Substitutions in a minibinder against an Oppiidae oxidized purine nucleoside triphosphate hydrolase

The starting design was a helical minibinder of 67 residues, modelled with its first helix lying against helices and loops of oxidized purine nucleoside triphosphate hydrolase from Oppiidae. All structures and binding effects here are model predictions, and experiments might show otherwise.

Target sequence: MSGNKVIRKDTLVLVTNKCQQILLGLKKRGFGVNKWNGFGGKVEANESIEDAAKRELLEECNLECNRLEKIGILSFEFVSDPTAPQHLEIHVFHTQDVSGEVRESDEMKPKWFAIQDIPFKDMWADDPLWFPIWLKGSRFRGFFRFSGQSTITDYTLQEISKDSKLEAIQY

Starting design: MGLTKEQLLLLLAFNIYKNEYPDEDSEEIREKVKEALDAGDFDEARRLAKKSPGLQAMFNFAEKMLD

The two are predicted to dock like this:
Amino acid sequence: MSGNKVIRKDTLVLVTNKCQQILLGLKKRGFGVNKWNGFGGKVEANESIEDAAKRELLEECNLECNRLEKIGILSFEFVSDPTAPQHLEIHVFHTQDVSGEVRESDEMKPKWFAIQDIPFKDMWADDPLWFPIWLKGSRFRGFFRFSGQSTITDYTLQEISKDSKLEAIQY
Amino acid sequence: MGLTKEQLLLLLAFNIYKNEYPDEDSEEIREKVKEALDAGDFDEARRLAKKSPGLQAMFNFAEKMLD
């Protein structure tokens, strides 16, 4: 029986450079440990989503960011995993406008990957579904239900034109 | 030097293809295609991919994503 949902809001920042590489971090602890991912985390009280995205990027790999482009919203449900948030809404951003030196943190071990070498088999299984939409220049809105940390049991995924507003997807 | 969106999508499609369909063609042809892609020689990669129906379909799919 479903009642009011408690939705945890997180950020995810994808950093690329002019050499067509993406910066990913190997998660060192917590939910999703040993998976490669972009940089981000929970939006705190009294903090804007964009400010959280910039804060987490700095904390996790030592990069300051001046400009973020919002590229998508992904919603997740994780069944049968007591360590997972029940309902997760991730606000996804992209940037090439960063400064500082990439540095390992307590949370993440960063590495640059060429596009053809992105380690999808060691990433969350939704990533290869929406990365193509992003890389062709489109925005996206999706929902994914996971059983464990490896299996998508069902999902929706929409390509969103740049003229449309992004909204959280409810399932 | 930047890559076109088509070239980026091709690199991505190849990555996904090799992980999803590891047994669809010989390891030799996949490695030769990857070497060409790594060198930025997309014309050579496309030429080599014609030797494999799966790789040819992957190239065609990547092109159609821009439509």
């Amino acid at each position: 029986m479903s009642g009011n949902k408690v939705i945890r809001k997180d950020t995810l920042v994808l950093v690329t450079n002019k050499c067509q590489q993406i910066l990913l971090g190997l998660k060192k602890r917590g939910f999703g440990v040993n998976k490669w991912n972009g940089f981000g985390g929970k939006v705190e009280a009294n903090e804007s989503i964009e400010d959280a995205a910039k804060r987490e990027l700095l904390e996790e790999c030592n990069l300051e960011c001046n400009r973020l482009e919002k590229i998508g919203i992904l919603s997740f449900e994780f069944v049968s995993d007591p360590t997972a948030p029940q309902h997760l809404e991730i606000h996804v951003f992209h940037t090439q406008d960063v400064s500082g030196e990439v540095r390992e943190s307590d949370e993440m071990k960063p590495k640059w990957f060429a596009i053809q070498d992105i380690p999808f088999k060691d990433m969350w299984a939704d990533d290869p579904l929406w990365f193509p939409i992003w890389l062709k220049g489109s925005r996206f809105r999706g929902f994914f239900r996971f059983s464990g940390q490896s299996t998508i049991t069902d999902y929706t995924l929409q390509e969103i034109s740049k003229d449309s507003k992004l909204e959280a997807i409810q399932y | 030097m930047g890559l076109t969106k088509e070239q980026l999508l091709l690199l991505l499609a190849f990555n996904i293809y090799k992980n999803e369909y590891p047994d669809e063609d010989s390891e030799e042809i996949r490695e030769k295609v990857k070497e060409a892609l790594d060198a930025g020689d997309f014309d050579e990669a496309r030429r080599l991919a014609k030797k494999s129906p799966g790789l040819q379909a992957m190239f065609n799919f990547a092109e159609k994503m821009l439509d």

Binder residues L9, L12 and I16 covered a hydrophobic patch formed by target I115, F120, P128, F131, P132 and L135. Beside them, binder L11 rested on target I115 and Q116, and binder N15 hydrogen-bonded to the target backbone. From the second helix, K34 formed a salt bridge with target D117, and D38 a hydrogen bond with target Q116. Binder L3 and L8 met target Q20, while binder K5 and M65 reached target K136.

For the N15Q variant, predicted affinity declined. Asparagine had hydrogen-bonded to the backbone of target I115, Q116 and I118. Glutamine kept only the bond to I118, suggesting that its extra methylene carried the amide out of register.

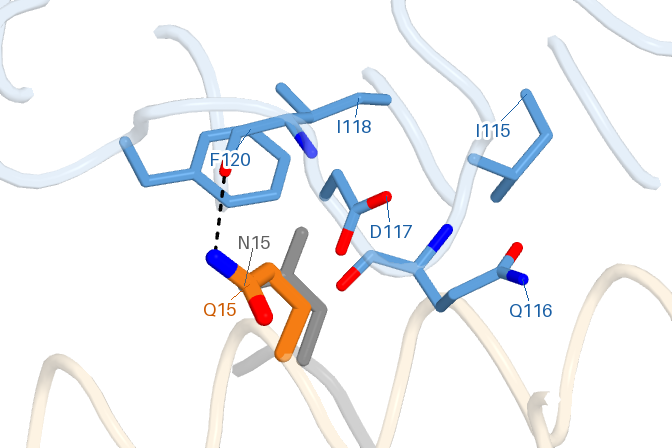
N15Q beside target I115, Q116, D117, I118 and F120, with the old side chain gray, the new one orange and target residues blue. Only one of the repeated predictions is pictured each time, with dashes for its possible hydrogen bonds; the text follows the consensus of the predictions, so the two can differ.

L11A, placed in the starting design, was predicted to favor binding. Alanine still touched target I115 and Q116, while binder K34 and L37 gained contact with Q116 and binder M65 packed against target K136. The smaller side chain may have let the second helix settle closer. This variant became the best design so far, and L11A was carried forward.

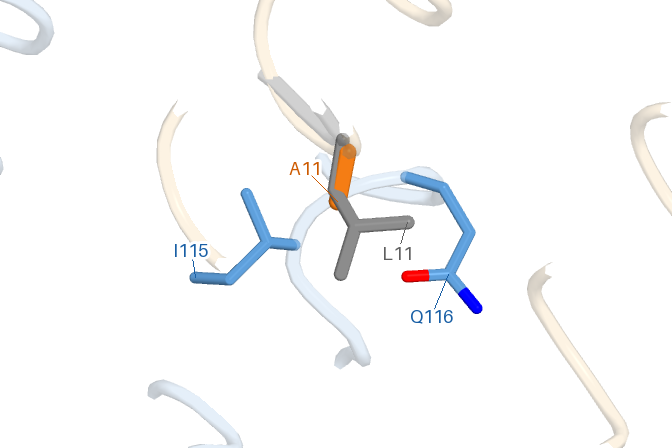
L11A beside target I115 and Q116.

L12T brought a large predicted impairment. Leucine had sat among target I115, F120, P132 and L135, and with threonine the binder could not be placed reliably. A short, partly polar side chain probably covered this hydrophobic patch poorly.

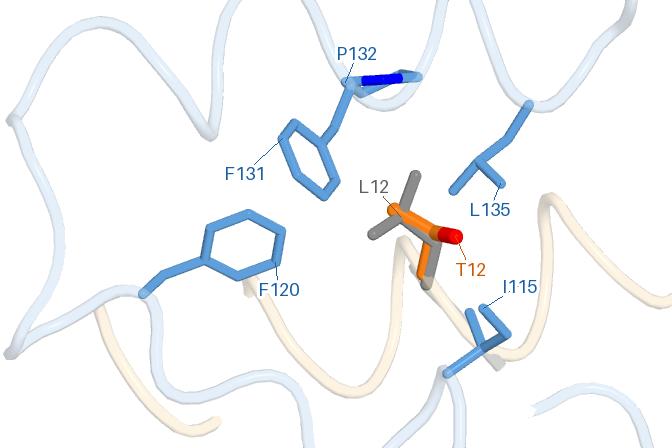
L12T with target I115, F120, F131, P132 and L135.

For the F14L variant, computed affinity fell sharply. This first-helix phenylalanine had only grazed target Q116, yet leucine left the binding arrangement uncertain. Target contacts did not explain the loss.

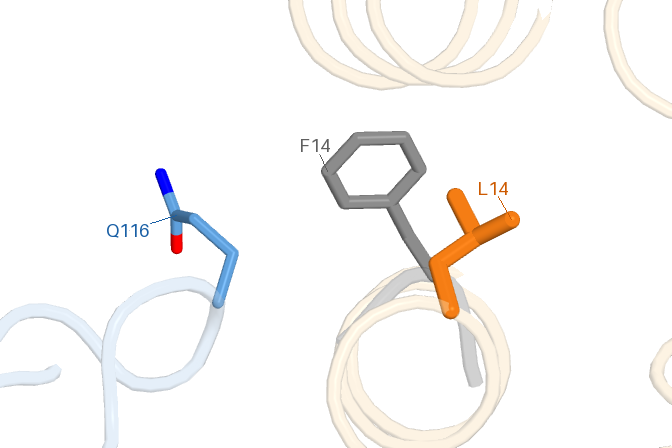
F14L near target Q116.

K34R appeared strongly unfavorable to modelled binding. Arginine kept both the salt bridge to target D117 and the contact with Q116, but binder A11 and L37 lost Q116, and binder L9 lost target L135. The bulkier guanidinium group may have loosened the surrounding fit despite conserving the charge.

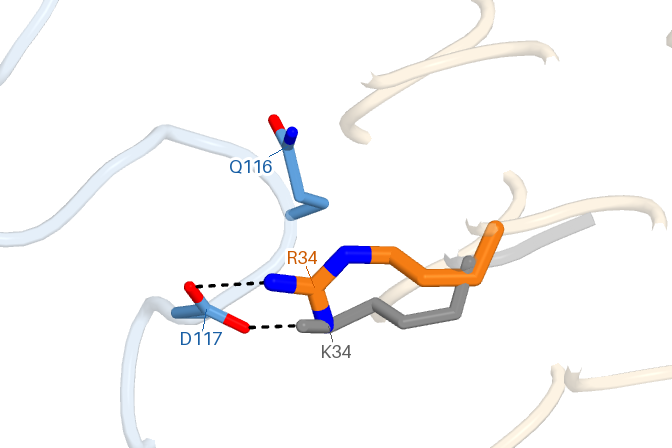
K34R with target Q116 and D117.

N15K produced a severe predicted impairment, and no dependable complex emerged. Lysine put a long, charged chain where asparagine had bonded to the target backbone, a site that probably had too little room for it.

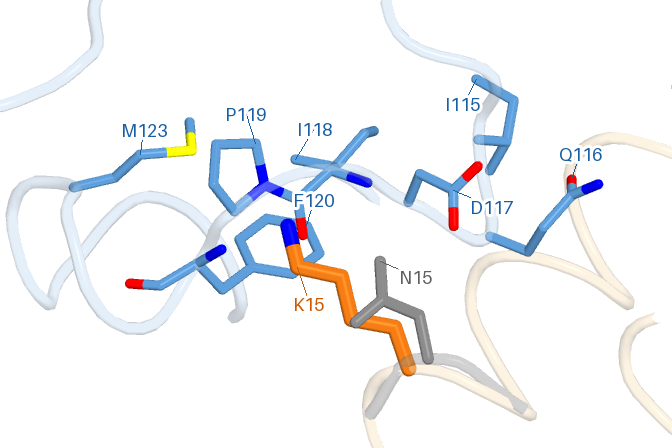
N15K laid onto the earlier design's pose, with target residues including I115, Q116, I118 and F120.

For the K34T variant, expected affinity dropped steeply. Threonine made no lasting contact with the target, so the salt bridge to D117 and the packing on Q116 disappeared. It presumably lacked both the reach and the charge needed there.

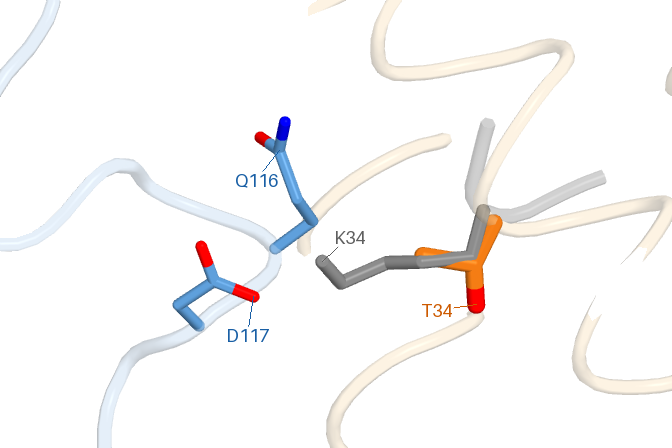
K34T with target Q116 and D117.

A11N, placed in the best design so far, was predicted to be highly unfavorable. Alanine had fitted against target I115 and Q116, whereas asparagine left the binder's placement in doubt. Since the larger leucine had been accommodated, polarity next to I115 was a likelier cause than size alone.

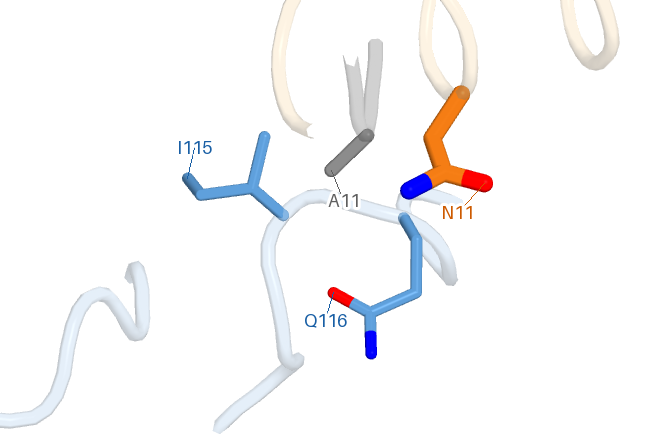
A11N beside target I115 and Q116.

N19S gave a large computed impairment. Asparagine, further along the first helix, had leaned on target K121, which serine scarcely reached. The position seemed to need a longer side chain.

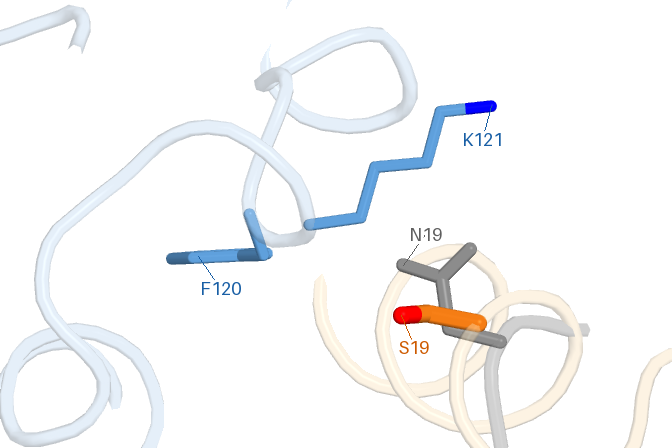
N19S with target F120 and K121.

For the D38H variant, predicted affinity declined greatly, and the model found no trustworthy pose. Aspartate had hydrogen-bonded to target Q116 while lying near the like charge of target D117. Any relief from that repulsion apparently failed to offset replacing a compact hydrogen-bond acceptor with a ring.

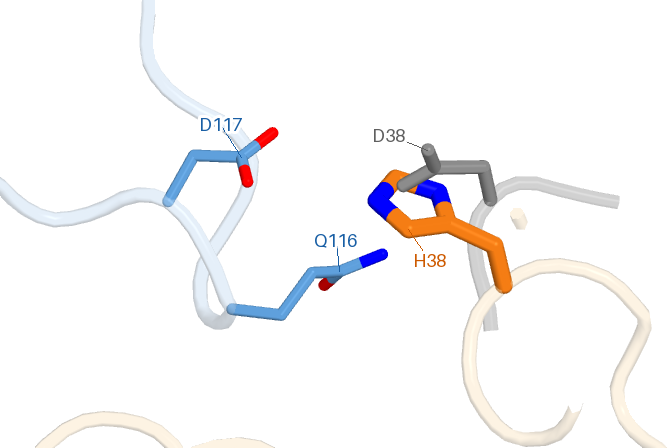
D38H with target Q116 and D117.

F14N seemed very unfavorable to modelled binding. The faint contact with target Q116 vanished, and the binder adopted a different pose. So large an effect from so marginal a contact suggested that phenylalanine supported the binder's own structure.

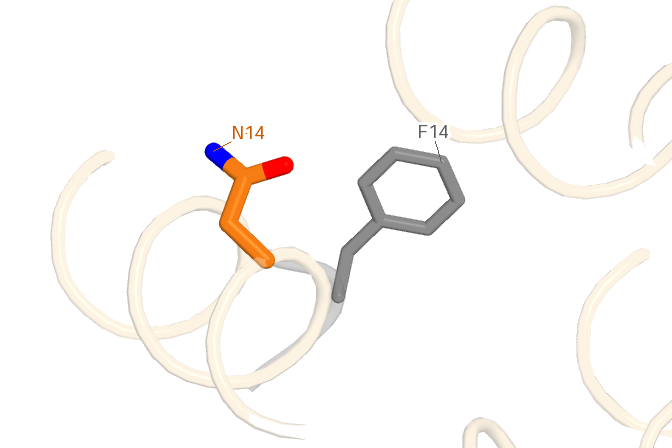
F14N with the old binder laid onto the new pose and no target residue near enough to draw.

L37F was predicted to impair binding. Both side chains reached target Q116 from the second helix, but with phenylalanine, binder L9 lost contact with target L135. The ring gained no new partner and may have shifted the binder.

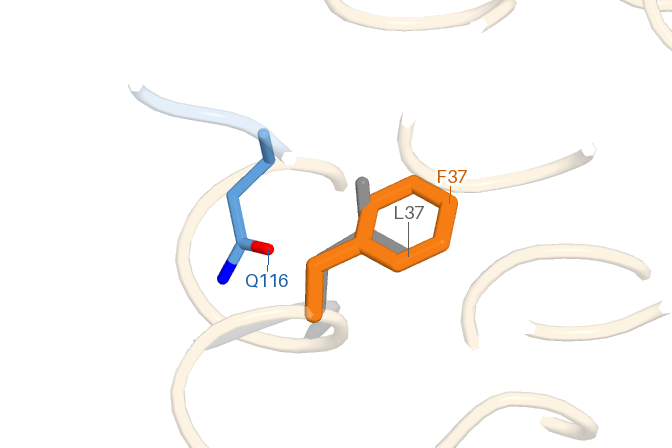
L37F beside target Q116.

For the K34I variant, computed affinity fell far below that of the best design so far, and the complex became uncertain. Isoleucine could not replace lysine's salt bridge to target D117, so hydrophobic bulk alone appeared insufficient here.

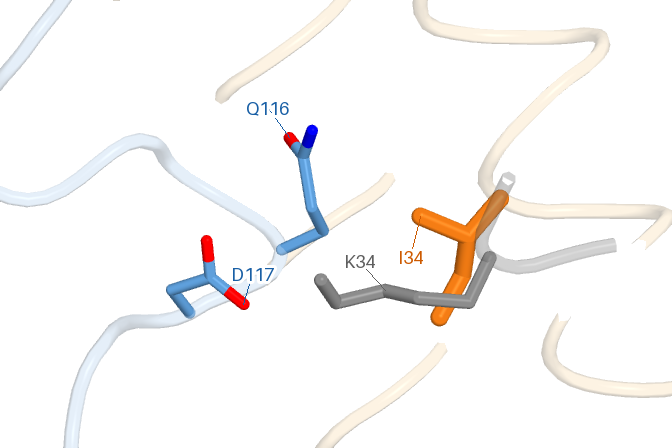
K34I laid onto the earlier design's pose, with target Q116 and D117.

L12A was strongly unfavorable to predicted binding and yielded no reliable placement. A methyl group could hardly span target I115, F120, P132 and L135 as leucine had. Together with L12T, this pointed to leucine as a hydrophobic anchor.

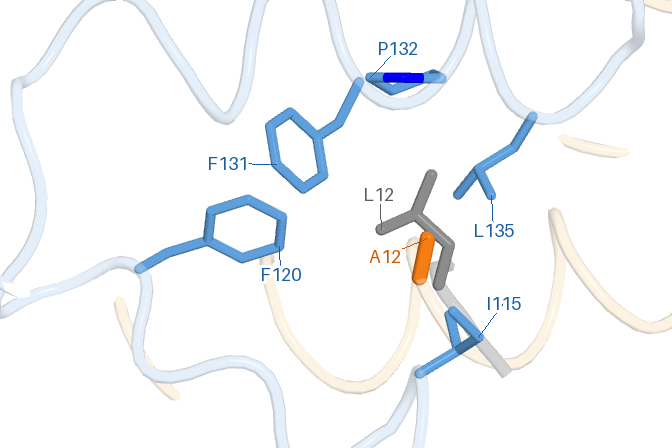
L12A with target I115, F120, F131, P132 and L135.

D38E caused a major modelled impairment. Glutamate lost the hydrogen bond to target Q116 but stayed near the negative charge of D117, and binder A11 and K34 also parted from Q116. The longer acid seemingly kept aspartate's cost without its benefit.

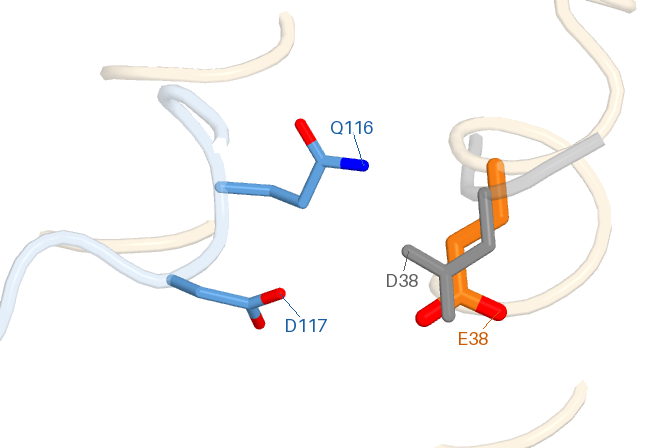
D38E with target Q116 and D117.

For the N15S variant, predicted affinity improved greatly. Of asparagine's backbone hydrogen bonds, serine retained only that to target I115, while packing against Q116, I118 and F120. Elsewhere, binder K5 gained a hydrogen bond to the backbone of target K136, and binder N19 bonded to the backbone of target K121 and touched F120. A smaller residue may have let the whole helix seat better, consistent with the losses from glutamine and lysine. L11A/N15S became the best design so far.

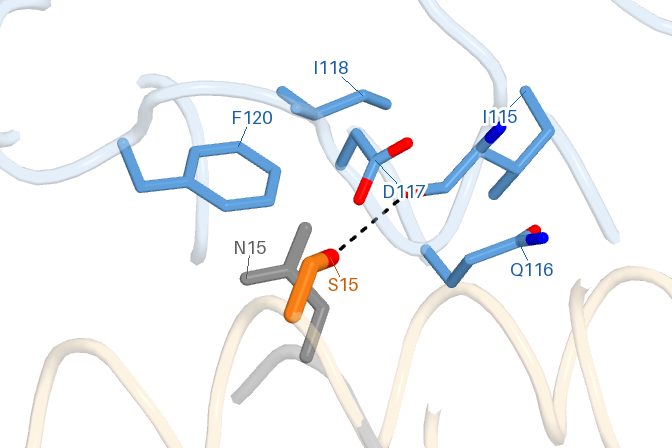
N15S with target I115, Q116, D117, I118 and F120.

N19Q, added to L11A/N15S, appeared inconsequential for predicted binding and was not kept. Glutamine still lay against target F120 and K121 but lost the hydrogen bond to the K121 backbone. A new bond from binder K18 to the backbone of target Q116 may have compensated.

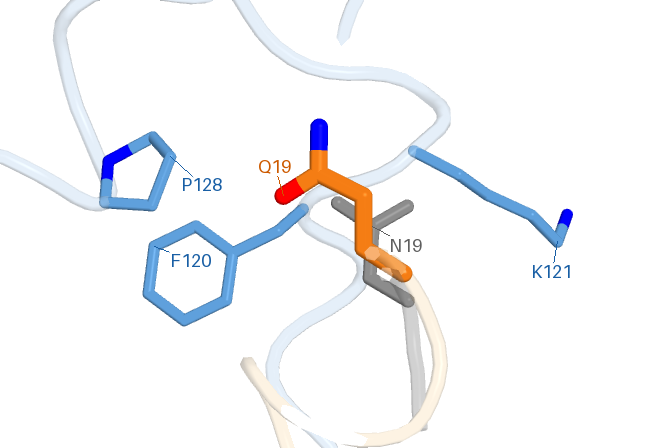
N19Q with target F120, K121 and P128.

G2F was a probable wash in the predictions and was not carried forward. Glycine in the binder's N-terminal loop had brushed target K18 and Q20, and phenylalanine only skimmed Q20. The backbone of binder L3 gained a hydrogen bond to Q20 without evident benefit.

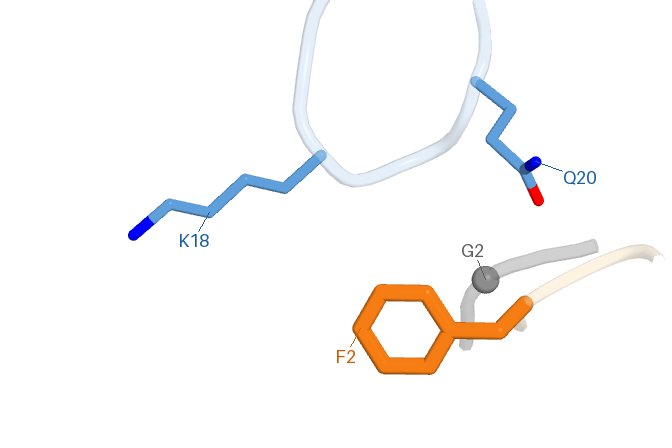
G2F near target K18 and Q20.

For the F14A variant, expected affinity declined sharply. Only the marginal contact with target Q116 was lost, too little to explain the result. As with leucine and asparagine, the cost may have arisen within the binder.

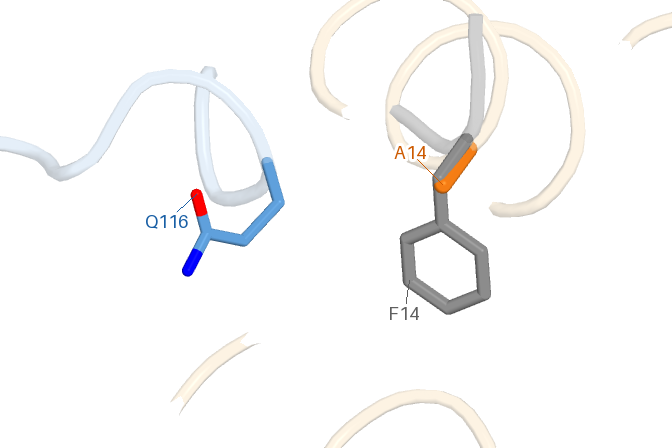
F14A near target Q116.

The best design overall was L11A/N15S, which had a confidently modelled interface and was predicted to bind far better than the start.

Final design: MGLTKEQLLLALAFSIYKNEYPDEDSEEIREKVKEALDAGDFDEARRLAKKSPGLQAMFNFAEKMLD

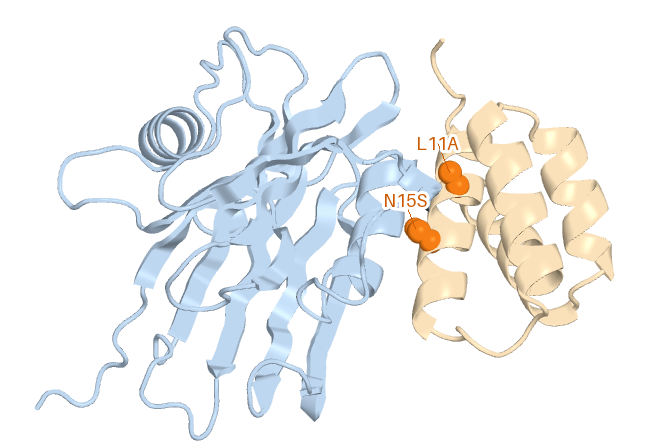
The final complex, with the target pale blue, the binder pale orange and the side chains changed by L11A/N15S as orange spheres.

The predictions favored a first helix that covered the target's hydrophobic patch with L12, flanked by L9 and I16, which were not varied. Where this helix passed target I115 and Q116, they favored small side chains: nonpolar alanine at binder position 11 and hydrogen-bonding serine at 15. Binder position 19 did best with an amide long enough to reach target F120 and K121. On the second helix, the preferred residues were K34 opposite target D117, and L37 and D38 against target Q116.

The changes to avoid, by the same predictions, were shortening binder residues 12 or 19, placing a polar amide at 11, lengthening 15, and replacing F14 despite its slight contact with the target. Conserving charge was not enough at binder positions 34 and 38, where side-chain length and shape also appeared to matter.